Client: The target is acylphosphatase from leotiomyceta: MSAKRIQYKVEGRVQGVNFRSFTQKTARSLGVTGFVTNASDGSVQGEAQATDDKLNDFVHHLHKGPPASSVSKVDHSDIATKPDESGFSVRY

The starting antibody Fv, with each chain numbered sequentially, is: VH: QVQLVQSGAEVKKPGASVKVSCKASGYTFTSYYIHWVRQAPGQGLEWMGYIYPRDGDTKYNEKFKGKATMTSDTSASTAYMELSSLRSDDTAVYYCARSRNSSSFTMDYWGQGTTVTVSS VL: DIVMTQSPSTLSASVGDRVTITCKASQSIDNDLAWYQQKPGKAPKLLISDASTLQSGVPSRFSGSGSGTEFTLTISSLQPDDFATYFCQQSFTGIVTFGQGTKLEIK

Backbone model:
């Protein structure tokens, strides 16, 4: 099974609601590698890498978000994979 | 090969209910959305809603809330849609379709359709 | 809900013609638009995702373009297998709507 990598952007009331911690926990439980950060435009953004089915689950959880969030949109697009990546980090 | 196989045609009387099945194979059933789309005779496509089988999360087109109930059985890799209180204008072909993710519900595989006819 | 309006509703054309089908959204949907082909008695078949991305196995004579509110599907040289009904579809807000369809008929 081939790895696939996406960049993603989550819009809505998504900062200051533990979204990054939620994303990291979700990614680790699914075996998704990559990172999440808060962007200056108020969105949550990052990159994620896994098999296609694991990425579908990951994006599904981004749409739900943590309880205090209100997600209005999740965008993503395919990008080149990174070799030898492990873990899922929060970037500040 | 990804495949969605639906249950056979149904003829019902007004007031009855019907449950259509959609059996999936060739992919990880729990990790993709299943949508239900209807097409009345000579008409276009109308989205009814979706289910995400891993957690049972559903979203309905407001038009079908209270009319349609979407469920799934992950052990059987099968999605279901039940229509209650059938009327003659529920006569249509009902499709199930898979989509990859929720940011763009591109329905890449479709079932063959199930014809439901409601007549008195 | 976002309303998707296709034009024309019916299009008569000959083998070899270039045809263009238009889809308008009632508000911006960025590039979250798909095109489907449906033949009588058959399920729809995905042709194009994300406004312009051709699906695997779809002939290169099909192309999609547009963003925002106006989108087009173009068939550069019509073949006999292309006579069908075409639908556009958006899912920008997680609610799916289809255009009313364009029937492409032999002239």
């Amino acid at each position: 099974m081939s790895a696939k990598r996406i960049q993603y952007k989550v819009e809505g009331r998504v900062q200051g609601v533990n979204f990054r911690s939620f994303t990291q926990k979700t990614a680790r439980s699914l075996g998704v590698t990559g990172f999440v950060t808060n962007a200056s435009d108020g969105s949550v953004q990052g990159e994620a890498q896994a098999t296609d089915d694991k990425l579908n689950d990951f994006v599904h959880h981004l749409h739900k978000g943590p309880p205090a969030s209100s997600v209005s949109k999740v965008d993503h697009s395919d990008i080149a994979t990174k070799p030898d990546e492990s873990g899922f980090s929060v970037r500040y | 090969q990804v495949q969605l196989v639906q249950s056979g045609a149904e003829v019902k009387k007004p007031g009855a209910s019907v449950k259509v099945s959609c059996k999936a194979s060739g992919y990880t059933f729990t990790s993709y959305y299943i949508h239900w789309v209807r097409q009345a005779p000579g008409q276009g496509l109308e989205w009814m809603g979706y289910i995400y089988p891993r957690d049972g999360d559903t979203k309905y087109n407001e038009k079908f809330k209270g009319k349609a109930t979407m469920t799934s059985d992950t052990s059987a890799s099968t999605a279901y849609m039940e229509l209650s209180s059938l009327r003659s204008d529920d006569t249509a072909v009902y499709y199930c379709a898979r989509s990859r993710n929720s940011s763009s519900f591109t329905m890449d595989y479709w079932g063959q359709g199930t014809t439901v006819t409601v007549s008195s | 809900d976002i309303v998707m309006t296709q034009s024309p509703s019916t299009l008569s054309a000959s083998v070899g013609d270039r045809v263009t089908i238009t889809c308008k959204a009632s508000q911006s949907i960025d590039n979250d638009l798909a095109w489907y082909q449906q033949k009588p008695g058959k399920a729809p078949k995905l042709l194009i995702s994300d406004a312009s991305t051709l699906q695997s196995g779809v002939p290169s004579r099909f192309s999609g373009s547009g963003s925002g509110t106006e989108f087009t599907l173009t068939i550069s040289s019509l073949q006999p297998d292309d006579f069908a009904t075409y639908f556009c579809q958006q899912s920008f807000t997680g609610i799916v709507t289809f255009g009313q369809g364009t029937k492409l008929e032999i002239k």

Consultant: Every structure and outcome here comes from comparing computed models of the complex, and none is measured.

Client: What does heavy Ser31→Asn + heavy Ser102→Lys do?

Consultant: It reduces predicted binding. In the starting design, heavy Ser31 rests against target Asp53 and hydrogen-bonds to target Asp57, while heavy Ser102 only grazes target His63. The variant cannot be placed reliably on the target, so its new contacts are unknown. The starting design remains the current lead.

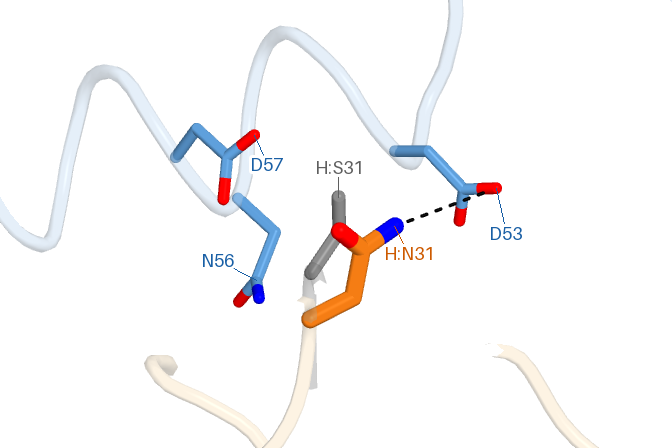
Heavy Ser31→Asn near target Asp53, Asn56 and Asp57, with the old side chain gray, the new one orange and target residues blue. Here and below, any dashes link polar atoms that lie close in one sampled model; a bond that most other predictions lack is treated as absent in the text.

Client: And heavy Asp55→Glu + heavy Ser103→Val?

Consultant: Predicted binding is greatly reduced. Heavy Asp55 hydrogen-bonds to target His60 and forms a salt bridge with target Lys64, and heavy Ser103 lies against target Asp75. Glutamate keeps the charge but may reach too far, and valine lacks serine's hydroxyl. Without a dependable model of the variant, either could be responsible.

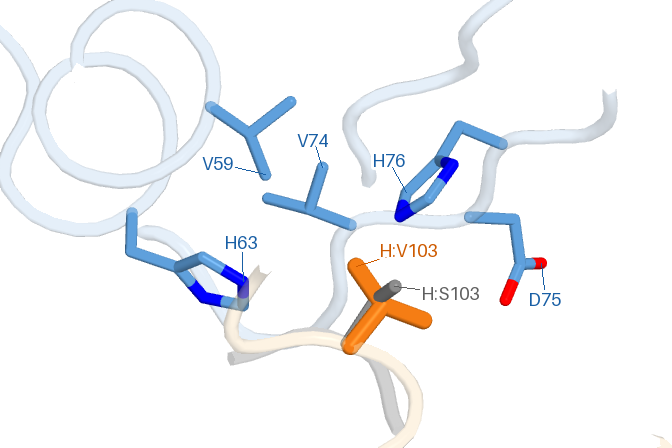
Heavy Ser103→Val with target Val59, His63, Val74, Asp75 and His76.

Client: How about heavy Asn101→Leu + heavy Ser102→Leu + light Thr93→Lys?

Consultant: Predicted binding is improved, and all three replacements enter the current lead. In CDR-H3, heavy Leu101 keeps asparagine's contact with target Val59 and adds His63. Heavy Leu102, where serine hardly touched anything, nestles against target Leu55, Asn56, Val59 and His76, with a backbone hydrogen bond to His76. Light Lys93 reaches target Ser72, whereas threonine had no lasting contact.

Elsewhere, heavy Tyr50 and Phe105 engage target His63, while heavy Ser31 and Tyr32 lose hydrogen bonds. Covering nonpolar target surface plausibly helps, but no replacement can be credited alone.

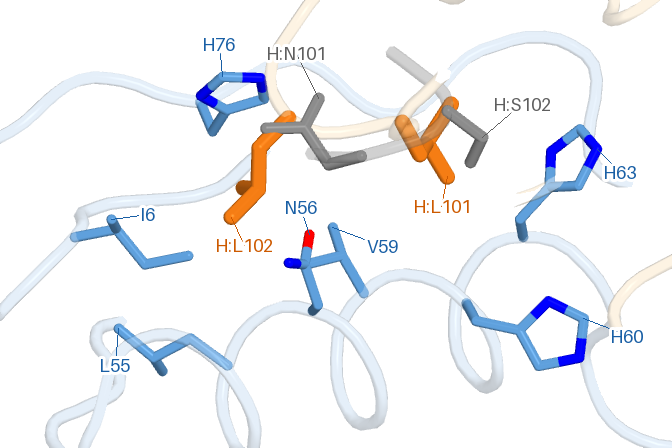
Heavy Asn101→Leu + heavy Ser102→Leu among target residues including Leu55, Asn56, Val59, His63 and His76.

Client: What happens with heavy Tyr33→Phe + light Asp32→Gly?

Consultant: There is a large reduction in predicted binding. Heavy Tyr33 both leans on and hydrogen-bonds to target His60, and light Asp32 pairs with target Lys73. The variant's placement is uncertain, but phenylalanine lacks the hydroxyl and glycine the charge that those polar contacts use.

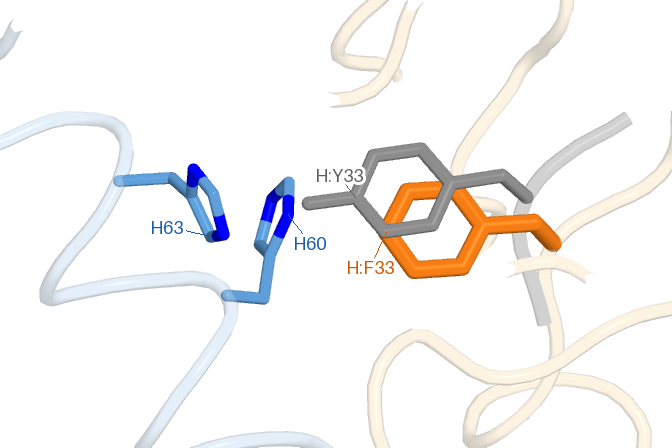
Heavy Tyr33→Phe beside target His60 and His63.

Client: And heavy Tyr52→Asn + light Asp30→Asn?

Consultant: Predicted binding is sharply reduced, and no trustworthy arrangement emerges. In the current lead, heavy Tyr52 hydrogen-bonds to target Asp57 and presses against His60, while light Asp30 forms a salt bridge with target Lys73. Asparagine may be too short for the first role, and it lacks the charge for the second.

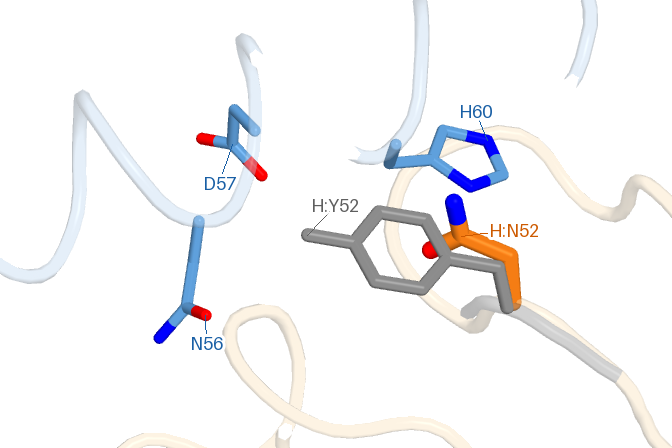
Heavy Tyr52→Asn, laid onto the earlier design's pose, with target Asn56, Asp57 and His60.

Client: What about heavy Tyr50→Val + heavy Phe105→Pro?

Consultant: That pair greatly reduces predicted binding. Both original rings meet target His63, the tyrosine by a hydrogen bond and the phenylalanine by packing. Smaller residues might leave a gap, and proline could distort CDR-H3, though the modelled complex is too uncertain to show either.

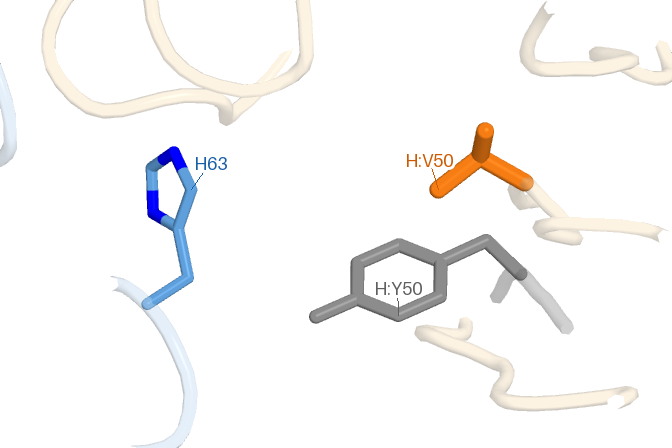
Heavy Tyr50→Val beside target His63.

Client: How does heavy Asp57→Ala + light Asp30→Tyr fare?

Consultant: Its predicted binding is reduced. Heavy Asp57 sits against target His60 and Lys64, and light Asp30 pairs with target Lys73. Removing acids near lysines may cost electrostatic attraction, but the new side chains cannot be located with confidence.

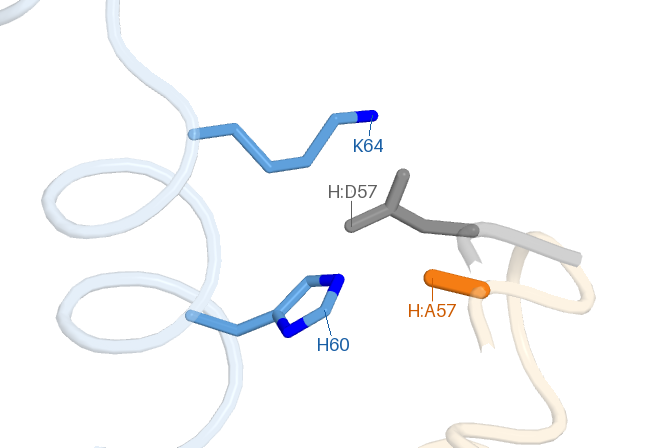
Heavy Asp57→Ala with target His60 and Lys64.

Client: And heavy Phe105→Ile + light Asp32→Trp?

Consultant: This variant improves predicted binding and becomes the current lead. Light Trp32 trades the salt bridge with target Lys73 for packing against that residue, plausibly because a broad ring suits lysine's hydrocarbon stem. Heavy Ile105 gives up phenylalanine's contact with target His63 and has no steady partner. Heavy Tyr50 and Leu101 also let go of that histidine, while heavy Leu102 picks it up and heavy Ser31 regains its bond to target Asp57. Which replacement helps is unresolved.

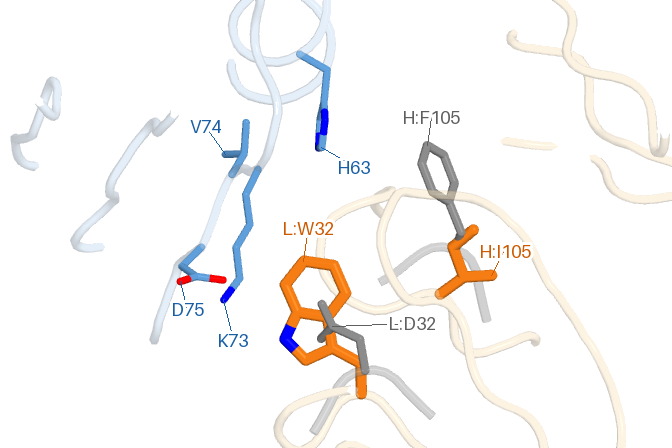
Light Asp32→Trp + heavy Phe105→Ile with target His63, Lys73, Val74 and Asp75.

Client: What comes of heavy Leu101→Asn + light Trp32→Tyr?

Consultant: Predicted binding is greatly improved, and the current lead takes both replacements. Light Tyr32 keeps a ring against target Lys73 and adds a hydrogen bond to Asp75 on the same strand. Heavy position 101 returns to asparagine, losing its packing on target Val59 and now only brushing His76. The tyrosine hydroxyl is an appealing explanation, although its effect is not isolated.

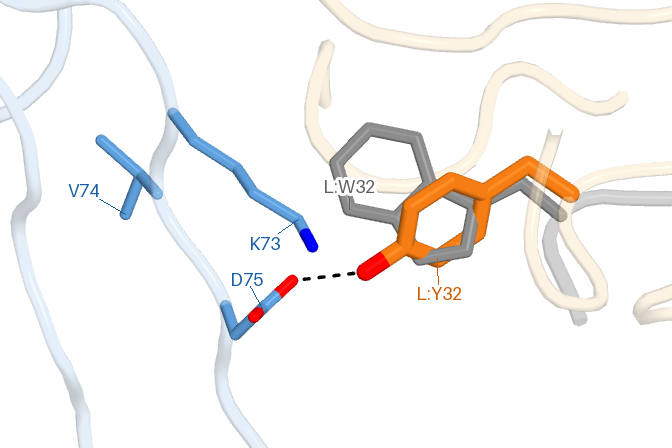
Light Trp32→Tyr beside target Lys73, Val74 and Asp75.

Client: How about heavy Tyr52→Asp + heavy Leu102→Val?

Consultant: Predicted binding is much reduced. Heavy Tyr52 hydrogen-bonds to the side chain and backbone of target Asp57 and lies against His60, while heavy Leu102 touches target His63. No reliable structure results, but the new aspartate may repel target Asp57, and valine may fall short of its partner.

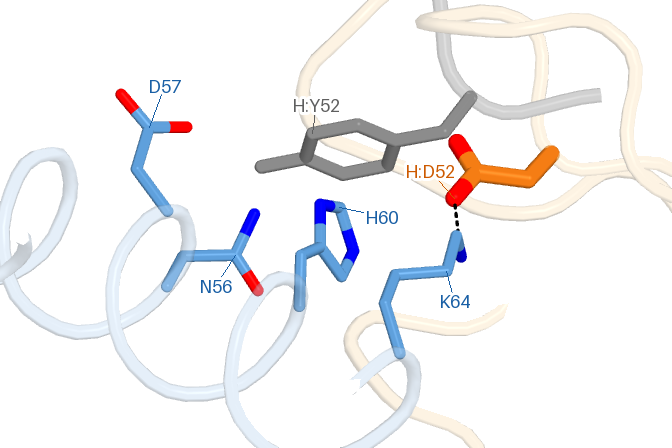
Heavy Tyr52→Asp with target Asn56, Asp57, His60 and Lys64.

Client: And heavy Tyr33→Asp + heavy Arg100→Ser + light Tyr32→Asp?

Consultant: Together they strongly reduce predicted binding. Heavy Asp33 scarcely reaches target His60, which tyrosine held by packing and a hydrogen bond. Heavy Ser100 loses arginine's salt bridge to target Asp52 and only skims Asn56. Light Asp32 keeps neither of tyrosine's partners, target Lys73 and Asp75. These losses presumably outweigh any relief from removing arginine's positive charge near target Lys4.

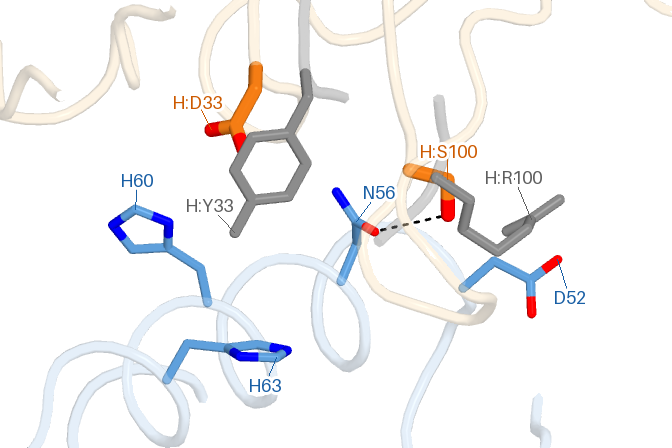
Heavy Arg100→Ser + heavy Tyr33→Asp with target Asp52, Asn56, His60 and His63.

Client: What does heavy Thr28→Tyr + heavy Tyr33→Gln give?

Consultant: Greatly reduced predicted binding. Heavy Thr28 touches and hydrogen-bonds to target Asp53, as heavy Tyr33 does with target His60. Tyrosine may be too bulky for the first site, and glutamine offers no ring at the second, but the variant has no credible placement to check this against.

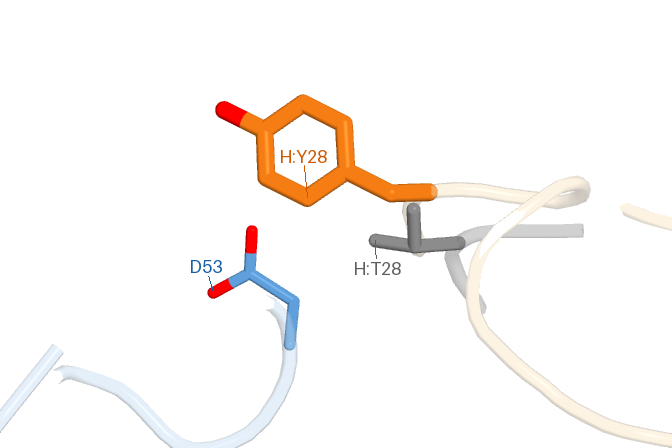
Heavy Thr28→Tyr beside target Asp53.

Client: And heavy Leu102→Tyr + heavy Ser103→Ile?

Consultant: Predicted binding is sharply reduced. Where leucine touched target His63, heavy Tyr102 spreads across target Lys4, Ile6, Asp52, Leu55, Asn56 and Val59, and hydrogen-bonds to Asp52. However, heavy Ser103 had hydrogen bonds to target His63, His76 and the Val74 backbone, whereas isoleucine offers only a backbone bond to His76. Light Tyr32 also loses its packing on target Lys73. The wider contact apparently cannot repay these losses, or the larger ring itself strains the fit.

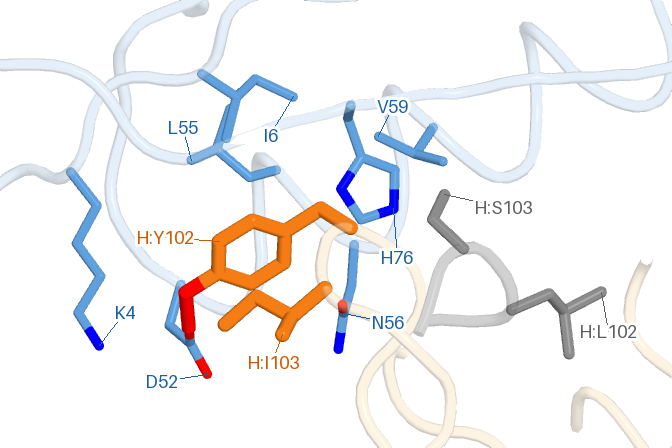
Heavy Leu102→Tyr + heavy Ser103→Ile, with the old binder laid onto the new pose, near target Lys4, Ile6, Asp52, Leu55, Asn56, Val59 and His76.

Client: What about heavy Ser31→Lys + heavy Asn101→Arg + light Tyr32→Lys?

Consultant: The reduction in predicted binding is large. Heavy Ser31 fits against target Asp53, Asn56 and Asp57, heavy Asn101 grazes target His76, and light Tyr32 holds target Lys73 and Asp75. The new contacts cannot be assigned. Despite the nearby target acids, long basic side chains may crowd the interface, and light Lys32 could repel target Lys73.

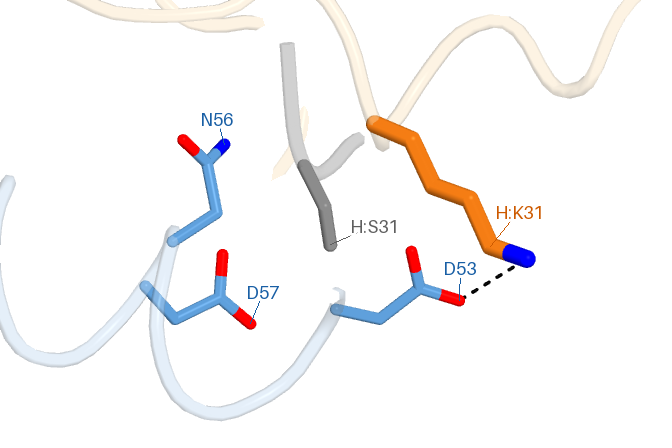
Heavy Ser31→Lys with target Asp53, Asn56 and Asp57.

Client: How does heavy Thr28→Glu + heavy Ser31→Gly + heavy Asp55→Ile do?

Consultant: Predicted binding is greatly reduced, and the antibody shifts on the target. Heavy Glu28 loses threonine's hold on target Asp53, perhaps through charge repulsion. Heavy Gly31 drops serine's hydrogen bonds and merely brushes target Asn56. Heavy Ile55 lies against target Asp57 and His61 instead of bonding to His60 and Lys64. In this position heavy Arg54 gains a salt bridge to target Asp53, but heavy Arg100 loses its own to target Asp52.

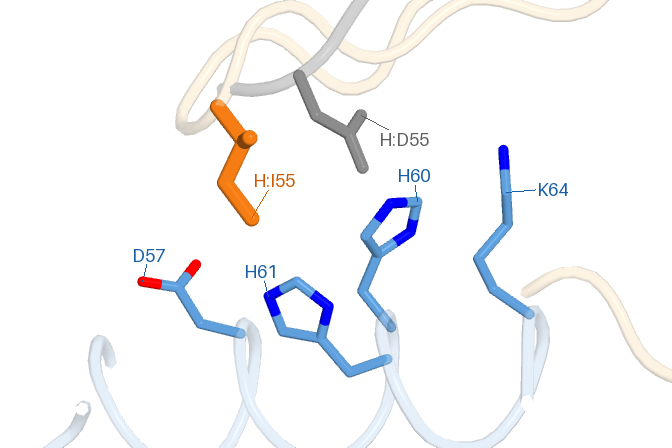
Heavy Asp55→Ile with target Asp57, His60, His61 and Lys64.

Client: And heavy Tyr33→Asp + heavy Asn101→Tyr + light Lys93→Gly?

Consultant: That combination leaves predicted binding much reduced. Heavy Asp33 still hydrogen-bonds to target His60 but lacks the ring's packing. Heavy Tyr101, unlike asparagine, covers target Val59, His60 and His63, while heavy Asp55 loses its grip on that same His60. Light Gly93 gives up only a faint contact with target Ser72. Disturbance around target His60 is a plausible cause.

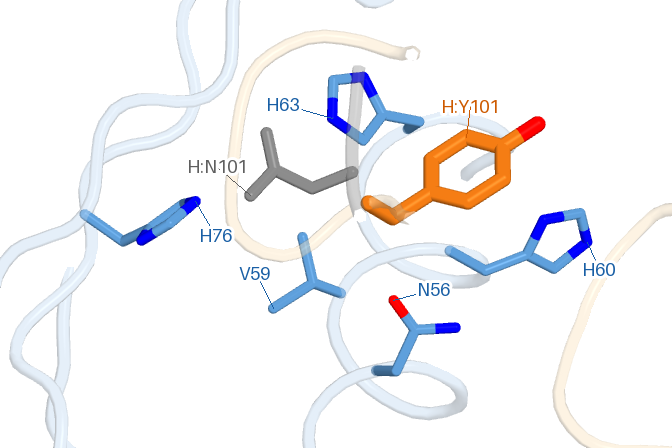
Heavy Asn101→Tyr with target Asn56, Val59, His60, His63 and His76.

Client: Which design ranks highest overall?

Consultant: The current lead, whose modelled interface is confident and whose predicted binding is greatly improved over the start. Its net replacements are heavy Ser102→Leu + heavy Phe105→Ile + light Asp32→Tyr + light Thr93→Lys.

Its sequence is: VH: QVQLVQSGAEVKKPGASVKVSCKASGYTFTSYYIHWVRQAPGQGLEWMGYIYPRDGDTKYNEKFKGKATMTSDTSASTAYMELSSLRSDDTAVYYCARSRNLSSITMDYWGQGTTVTVSS VL: DIVMTQSPSTLSASVGDRVTITCKASQSIDNYLAWYQQKPGKAPKLLISDASTLQSGVPSRFSGSGSGTEFTLTISSLQPDDFATYFCQQSFKGIVTFGQGTKLEIK

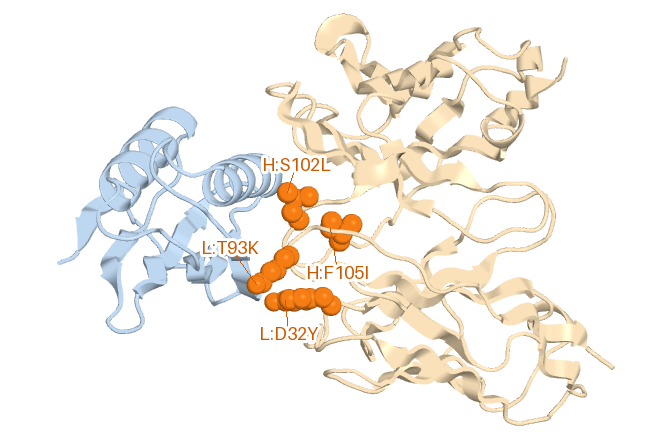
The whole final complex, with the target pale blue, the binder pale orange and side chains that differ from the start as orange spheres.

Client: What does this target want from a binder?

Consultant: Along the target helix, the predictions favor small hydroxyl residues, heavy Thr28 and Ser31, beside target Asp53. Around target His60 they favor heavy Tyr33 and Tyr52, which combine a ring with hydrogen bonding. Charges are matched: heavy Arg100 to target Asp52, heavy Arg54 to target Asp57, and heavy Asp55 to target Lys64.

In CDR-H3 they favor a modest heavy Asn101, a nonpolar heavy Leu102 against target His63, and a small polar heavy Ser103 linking that histidine to the target strand. On that strand, light Asp30 pairs with target Lys73, and light Tyr32 serves both target Lys73 and Asp75.

Because the replacements come in groups, these preferences are inferences. The predictions argue against stripping the tyrosines around target His60, placing acids beside the helix's aspartates, putting long side chains at small polar sites, and trading established hydrogen bonds for bulk in CDR-H3.